# A minibinder against the edge strand of a dehydratase

The target, 3-hydroxylacyl-ACP dehydratase from Oceanospirillales: MCLLDAVSAWDEQQIHCIARSHLSADNPLRQGGRLDALTAIEYAGQAMAIHGSLLQLKAQGGAETEPFAPAQGYLAGVNQCTLYCEDLSQIEEALEILCQRLMADSKGQLYGFEVKAAGRLLACGRVTVILASPGTDD

The starting binder, 77 residues long: LPESEQIVRIYPQGDTFLVIEVVPIGDRREVDAFIVPAGELEDALRDFADANGVRPISRSKRPPTPHRPLVVVKRPR

Here is the predicted structure of the unmutated complex.
Amino acid sequence: MCLLDAVSAWDEQQIHCIARSHLSADNPLRQGGRLDALTAIEYAGQAMAIHGSLLQLKAQGGAETEPFAPAQGYLAGVNQCTLYCEDLSQIEEALEILCQRLMADSKGQLYGFEVKAAGRLLACGRVTVILASPGTDD
Amino acid sequence: LPESEQIVRIYPQGDTFLVIEVVPIGDRREVDAFIVPAGELEDALRDFADANGVRPISRSKRPPTPHRPLVVVKRPR
């Protein structure tokens, strides 16, 4: 399930996304009517996966024969991460997900991220992601 | 102080598990996470429980899902 609504900006080093899914009662990450702010890491992870797909499409000249999908991958680590609130469902404003790629090598990619709402920092940290090698859309 | 403070959540991730540790500090929470191969999960959980003096609260017999933790470990105080 995609948590993000739009990519507002991106380049080779960073991606900015917007989301309102924290307001949806159908959000699959809700438990007991709450959306734990820990889920900010999932929002950031999805933004990073989209960033990976965008970078691959740019490098390949932009294949457009199918609906766009985020690159497949998983979280390999989280460090220096602080959550400044407890429940994202209490946030009435849209979420702003900001990710900056700090390092990439054959074992993964390190991103710094921030999740904000109306200028307030809700979460920040560093995430190591492993994105699937881009063969072809399977 | 709450006895039931959750400090570890474990999520399946293909043939690995993502272990997420959450530590309350003041009015915030700090998060660290790492992956553990599936074959090492039982030993890692035992080692973690022993090192922290905690007891696992529950362990689901059902197949795990990406949206529900398989195990929740609580830190005493």

The site lay along the target's strand residues Y74 to L83, beside helical L38 and loop residue D36. The binder's third strand paired with this stretch through backbone hydrogen bonds, while its first two strands added side-chain contacts. All structures and outcomes here came from computational prediction, and none was measured. Each design was compared with the parent sequence, the best one up to that point.

## The paired strands

The first design changed A to M at position 33, where the binder's alanine lay against target V78 and shared a backbone hydrogen bond with it. Predicted affinity fell sharply. The binder could not be placed reliably, perhaps because the paired strands left little room for a long side chain.

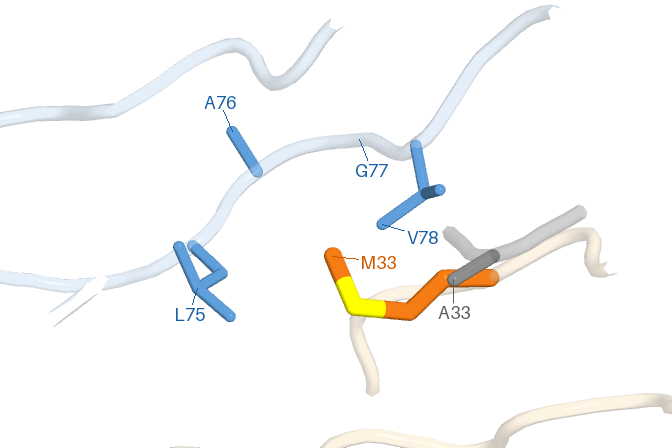
A to M at position 33 near target L75 to V78, with the old side chain gray, the new one orange and target residues blue. Here and below, any dashes link polar atoms that lie close in one sampled model; the text counts only contacts that most of the models share.

R to A at position 29 replaced a third-strand arginine that formed a salt bridge with target D36 and met target L83 through packing and a backbone hydrogen bond. This was a predicted loss, with no dependable binding geometry. Alanine lacks both charge and reach, and either may have mattered.

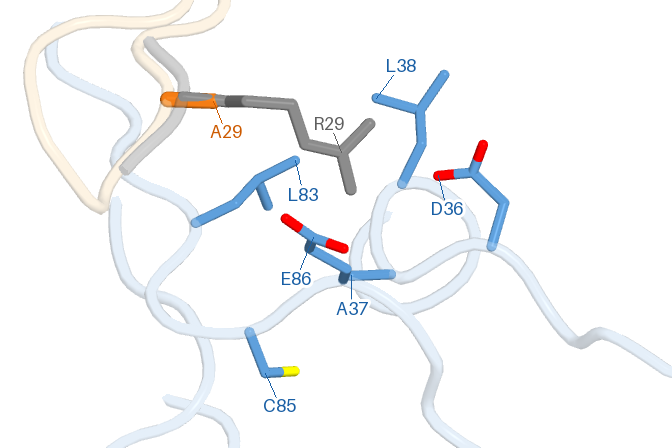
R to A at position 29, with target D36, L38, L83 and E86.

A to Y at position 33 put an aromatic ring in place of the methyl group beside target V78. The design came out far behind in the prediction, its placement uncertain. Crowding again seemed likely.

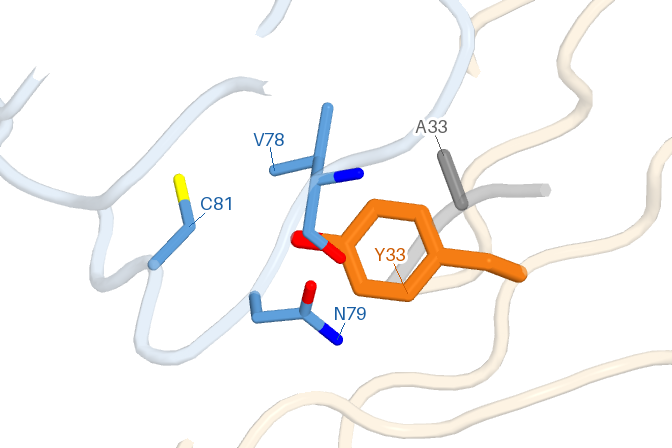
A to Y at position 33, overlaid on the parent's pose by target V78, N79 and C81.

Between those positions, binder V31 nestled against target L38, C81 and L83, its backbone hydrogen-bonded to C81. V to W at position 31 was predicted to destabilize the complex severely. No clear arrangement emerged, and the indole was probably too large for this hydrophobic patch.

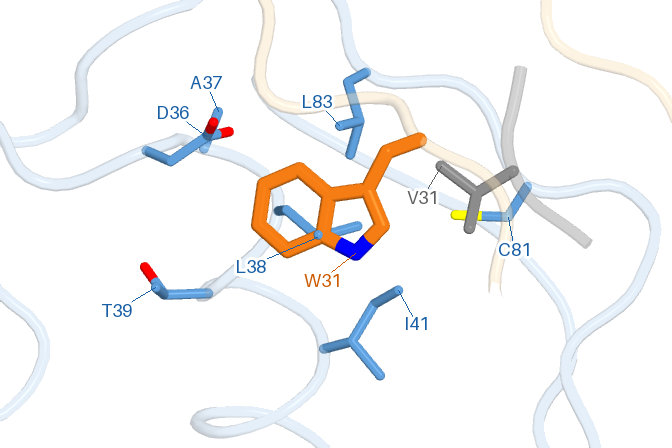
V to W at position 31, overlaid on the parent's pose among target L38, I41, C81 and L83.

E to Y at position 30 altered a binder residue that only grazed target C81 and T82. The design came out behind in the prediction and had no well-defined position on the target. Such faint original contacts did not explain the loss.

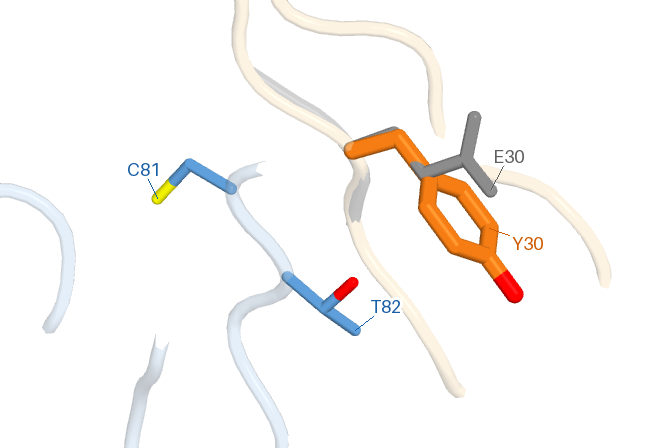
E to Y at position 30, beside target C81 and T82.

V to L at position 31 added one carbon to the side chain meeting target L38, C81 and L83. Predicted affinity dropped steeply, and the docking became unreliable. Hydrophobicity alone was apparently insufficient: leucine branches farther from the backbone and suits strands less well than valine.

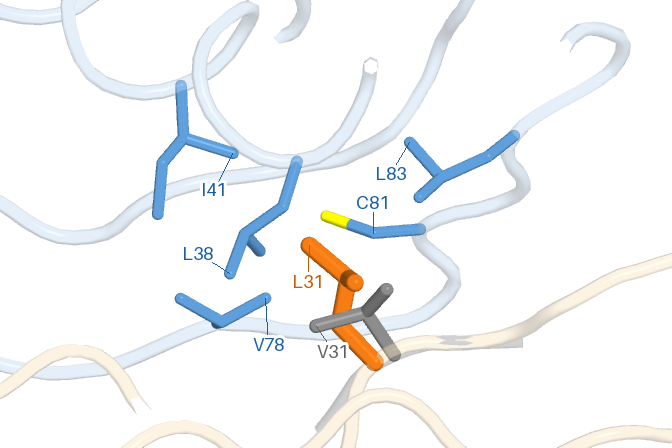
V to L at position 31, with target L38, I41, C81 and L83.

A to Q at position 33 brought a flexible, polar side chain to alanine's place against target V78. A large predicted loss followed, with the interface unresolved. Since polar, aliphatic and aromatic replacements had fared alike, size was the likeliest obstacle.

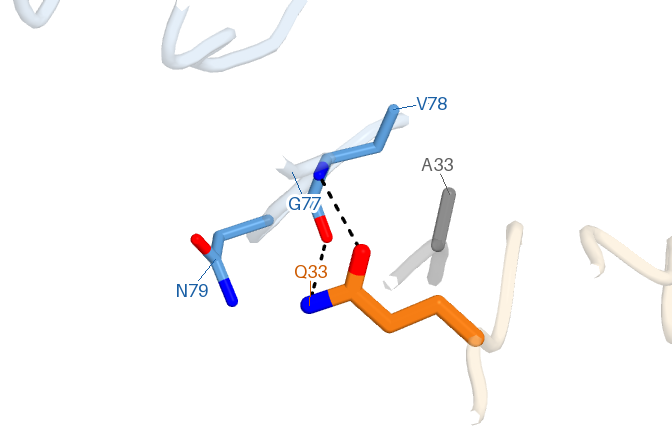
A to Q at position 33, near target G77, V78 and N79.

## The neighboring strands and a loop

On the binder's first strand, R9 formed a salt bridge with target D36 and leaned against target L38. R to E at position 9 left predicted affinity essentially unchanged, and the parent sequence was retained. The glutamate lost the bridge and merely brushed L38, suggesting that this charge pair contributed little.

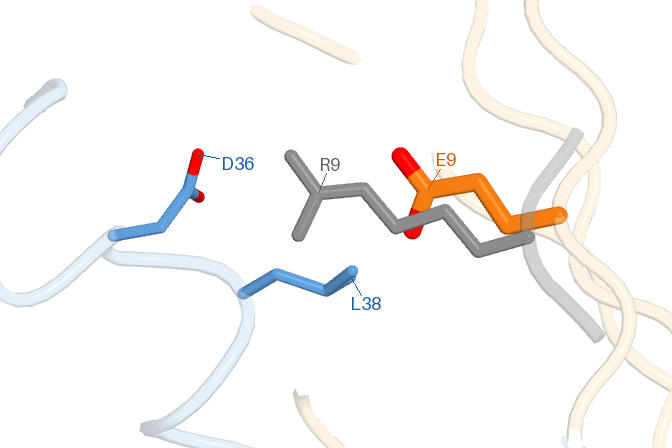
R to E at position 9, with target D36 and L38.

A to P at position 33 affected both the side chain touching target V78 and the backbone bonded to it. The substitution was predicted to destabilize the complex greatly, and no trustworthy pose remained. Proline is bulkier than alanine and lacks an amide hydrogen, so it may also have disrupted strand pairing.

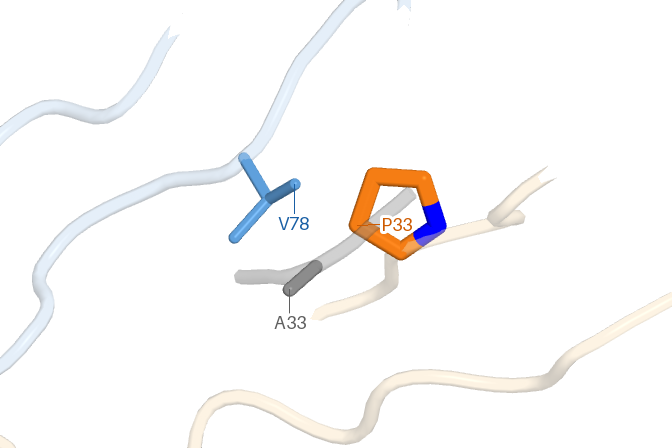
A to P at position 33, next to target V78.

P to N at position 69 changed a binder loop residue with no consistent target contact. Predicted affinity fell, and the binder's location became doubtful. The contacts offered no explanation, although proline's rigidity may have helped shape the loop.

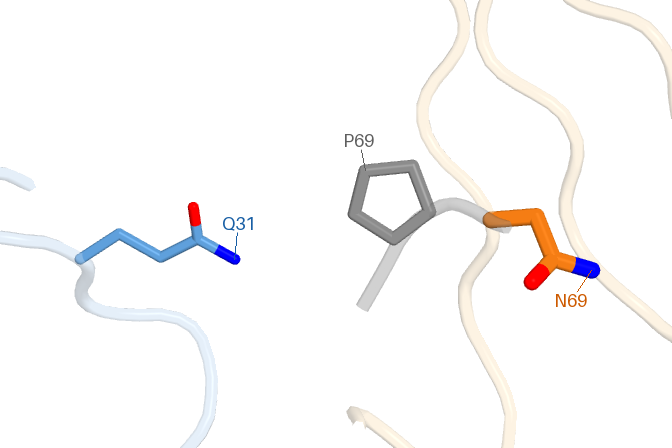
P to N at position 69, with target Q31.

In the binder's second strand, L18 rested against target L75. L to P at position 18 came out well behind in the prediction, by a large margin and without a credible pose. Proline could have both removed a hydrophobic contact and distorted the binder's own sheet.

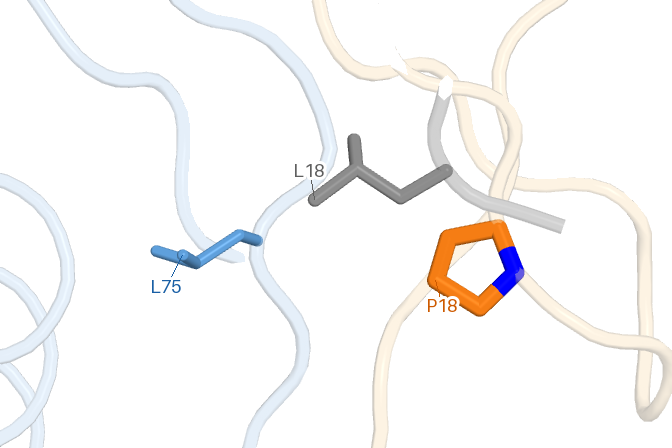
L to P at position 18, beside target L75.

Q to M at position 13 replaced a first-strand glutamine that lay against target Y74 and hydrogen-bonded to the backbone of target L75. The predicted loss was large, and the new contacts could not be established. Methionine is similar in length but has no side-chain amide, so polar character may have mattered here.

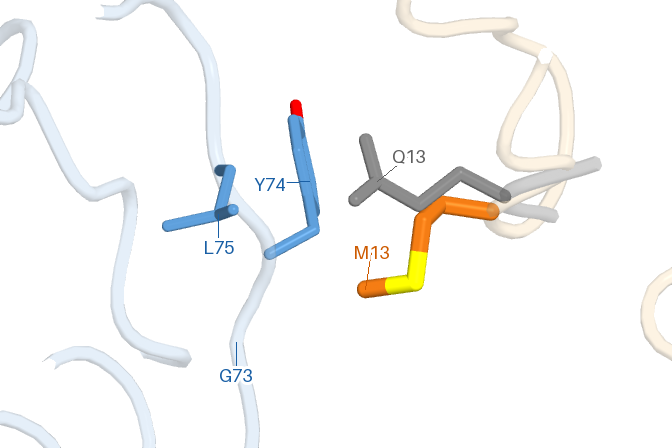
Q to M at position 13, overlaid on the parent's pose near target G73, Y74 and L75.

## Around target C81 and L83

R to V at position 29 exchanged the arginine contacting target D36 and L83 for a short, branched residue. Predicted affinity plunged, leaving the binding mode undetermined. Valine's preference for strands apparently could not make up for the missing length and charge.

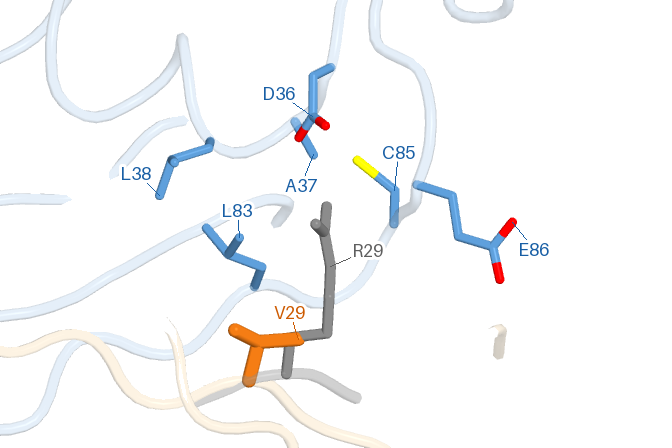
R to V at position 29, with target D36, L38, L83 and E86.

R to Y at position 29 set a large, neutral ring at the same spot by target D36 and L83. This too came out behind in the prediction, though less than valine, and its pose was uncertain. All three replacements lacked positive charge, which pointed to a role for this salt bridge.

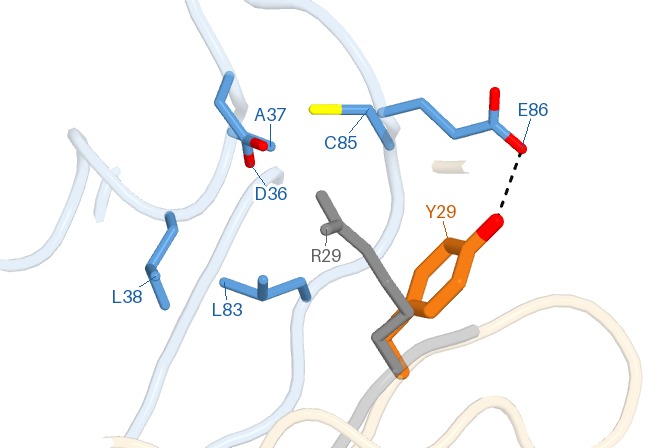
R to Y at position 29, with target D36, L38, L83 and E86.

E to V at position 30 replaced the glutamate that skimmed target C81 and T82. The result was a heavy predicted loss with no settled interface. Both valine and tyrosine removed a negative charge and made the surface more hydrophobic, but the contacts did not reveal why either hurt.

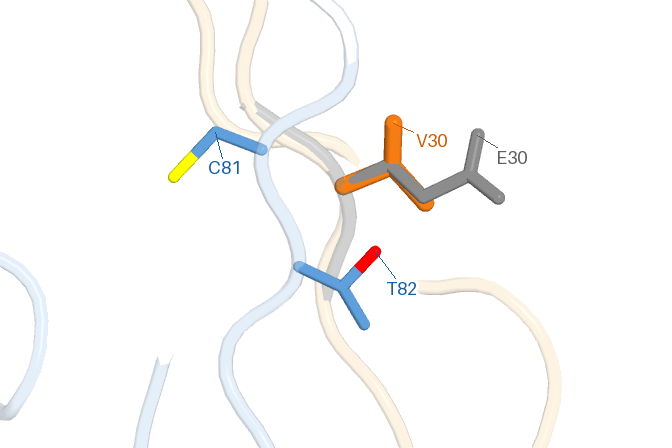
E to V at position 30, beside target C81 and T82.

V to A at position 31 trimmed the side chain lying among target L38, C81 and L83. The design fell far behind in the prediction and could not be docked with confidence. With both smaller and larger residues disfavored, valine seemed to match the available space closely.

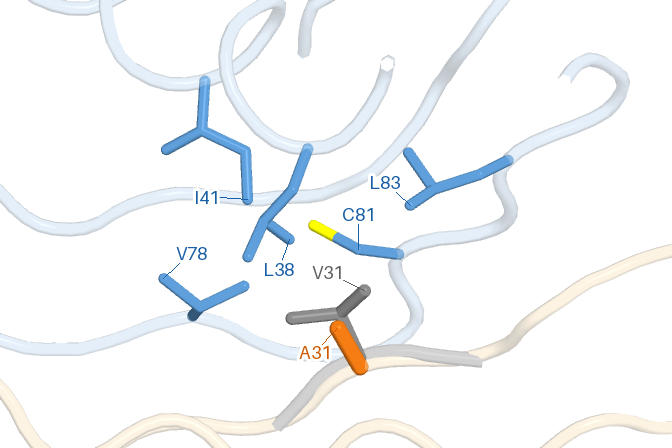
V to A at position 31, with target L38, I41, C81 and L83.

## The outer strands and the strand pairing

K to Y at position 74 changed a lysine on the binder's fifth strand that had no lasting contact with the target. Predicted affinity rose markedly, and this design became the parent sequence. The new tyrosine made no persistent target contact either. Meanwhile, binder R9 lost its bridge to target D36 and most of its contact with target L38, and binder Q13 lost its hydrogen bond to target L75.

The contacts therefore did not explain the gain, although tyrosine favors strands and may have steadied the binder's fold. The result also suggested that the Q13 hydrogen bond was dispensable in this background, leaving the earlier loss with methionine only partly understood.

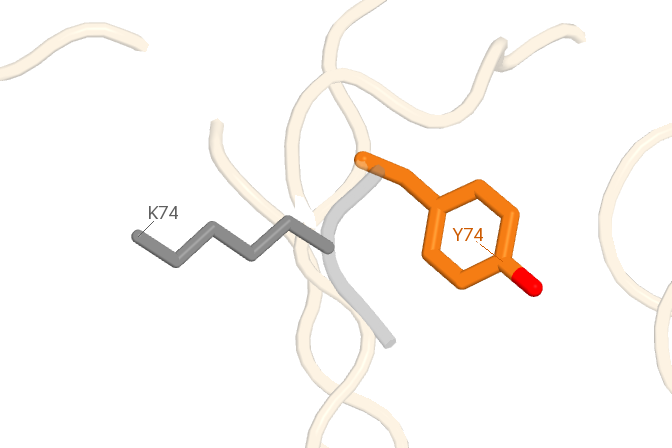
K to Y at position 74 of the binder, with no target residue close enough to draw.

In this parent sequence, binder R9 made only glancing contact with target L38. R to K at position 9 gave a predicted gain and was carried forward alongside the tyrosine. Lysine settled against L38 without a salt bridge, so its slimmer hydrocarbon chain may simply have fitted better.

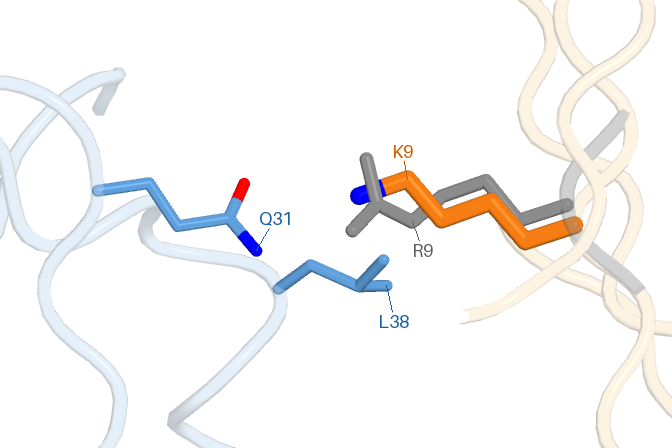
R to K at position 9, with target Q31 and L38.

A to M at position 33 was then made in the parent sequence carrying both substitutions, where alanine still touched and hydrogen-bonded to target V78. It was predicted to destabilize the complex strongly, and the pose was again unreliable. The apparent shortage of room had persisted.

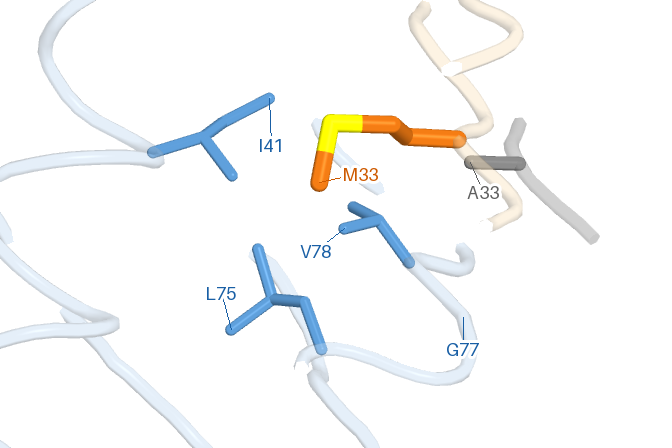
A to M at position 33 in the updated parent sequence, with target I41, L75, G77 and V78.

## What the target asks of a binder

The best design combined K to Y at position 74 with R to K at position 9. It came out far ahead of the start in the prediction, with a confidently modelled interface.

Its sequence: LPESEQIVKIYPQGDTFLVIEVVPIGDRREVDAFIVPAGELEDALRDFADANGVRPISRSKRPPTPHRPLVVVYRPR

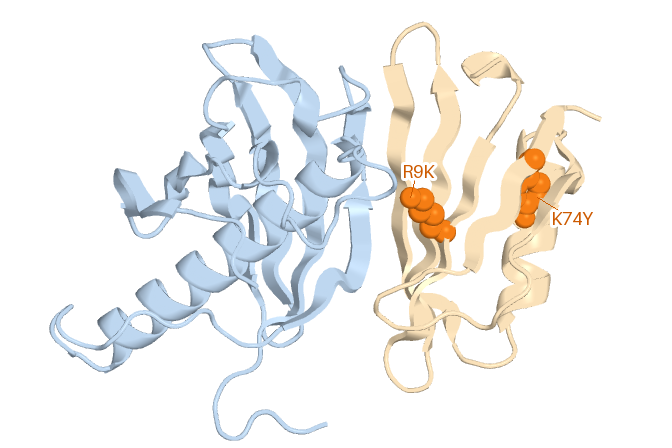
The whole final complex, with the target pale blue, the binder pale orange and the substituted side chains as orange spheres.

The predictions favored a binder strand whose positions 29, 31 and 33 paired through the backbone with target L83, C81 and V78, respectively. Position 33 called for a small alanine, and position 31 for valine's compact hydrophobic branch. Position 29 did best with a long, positive arginine, which in the final model bridged both target D36 and E86.

Around that strand, the predictions favored binder K9 against target L38, Q13 against target Y74 and L18 against target L75. Binder V22, R28 and I35 also made contacts but were never varied. Binder E30, P69 and Y74 were preferred to the alternatives tried despite little or no target contact.

The predictions argued against enlarging position 33, resizing position 31, neutralizing positions 29 or 30, placing methionine at position 13, and putting proline into the contacting strands.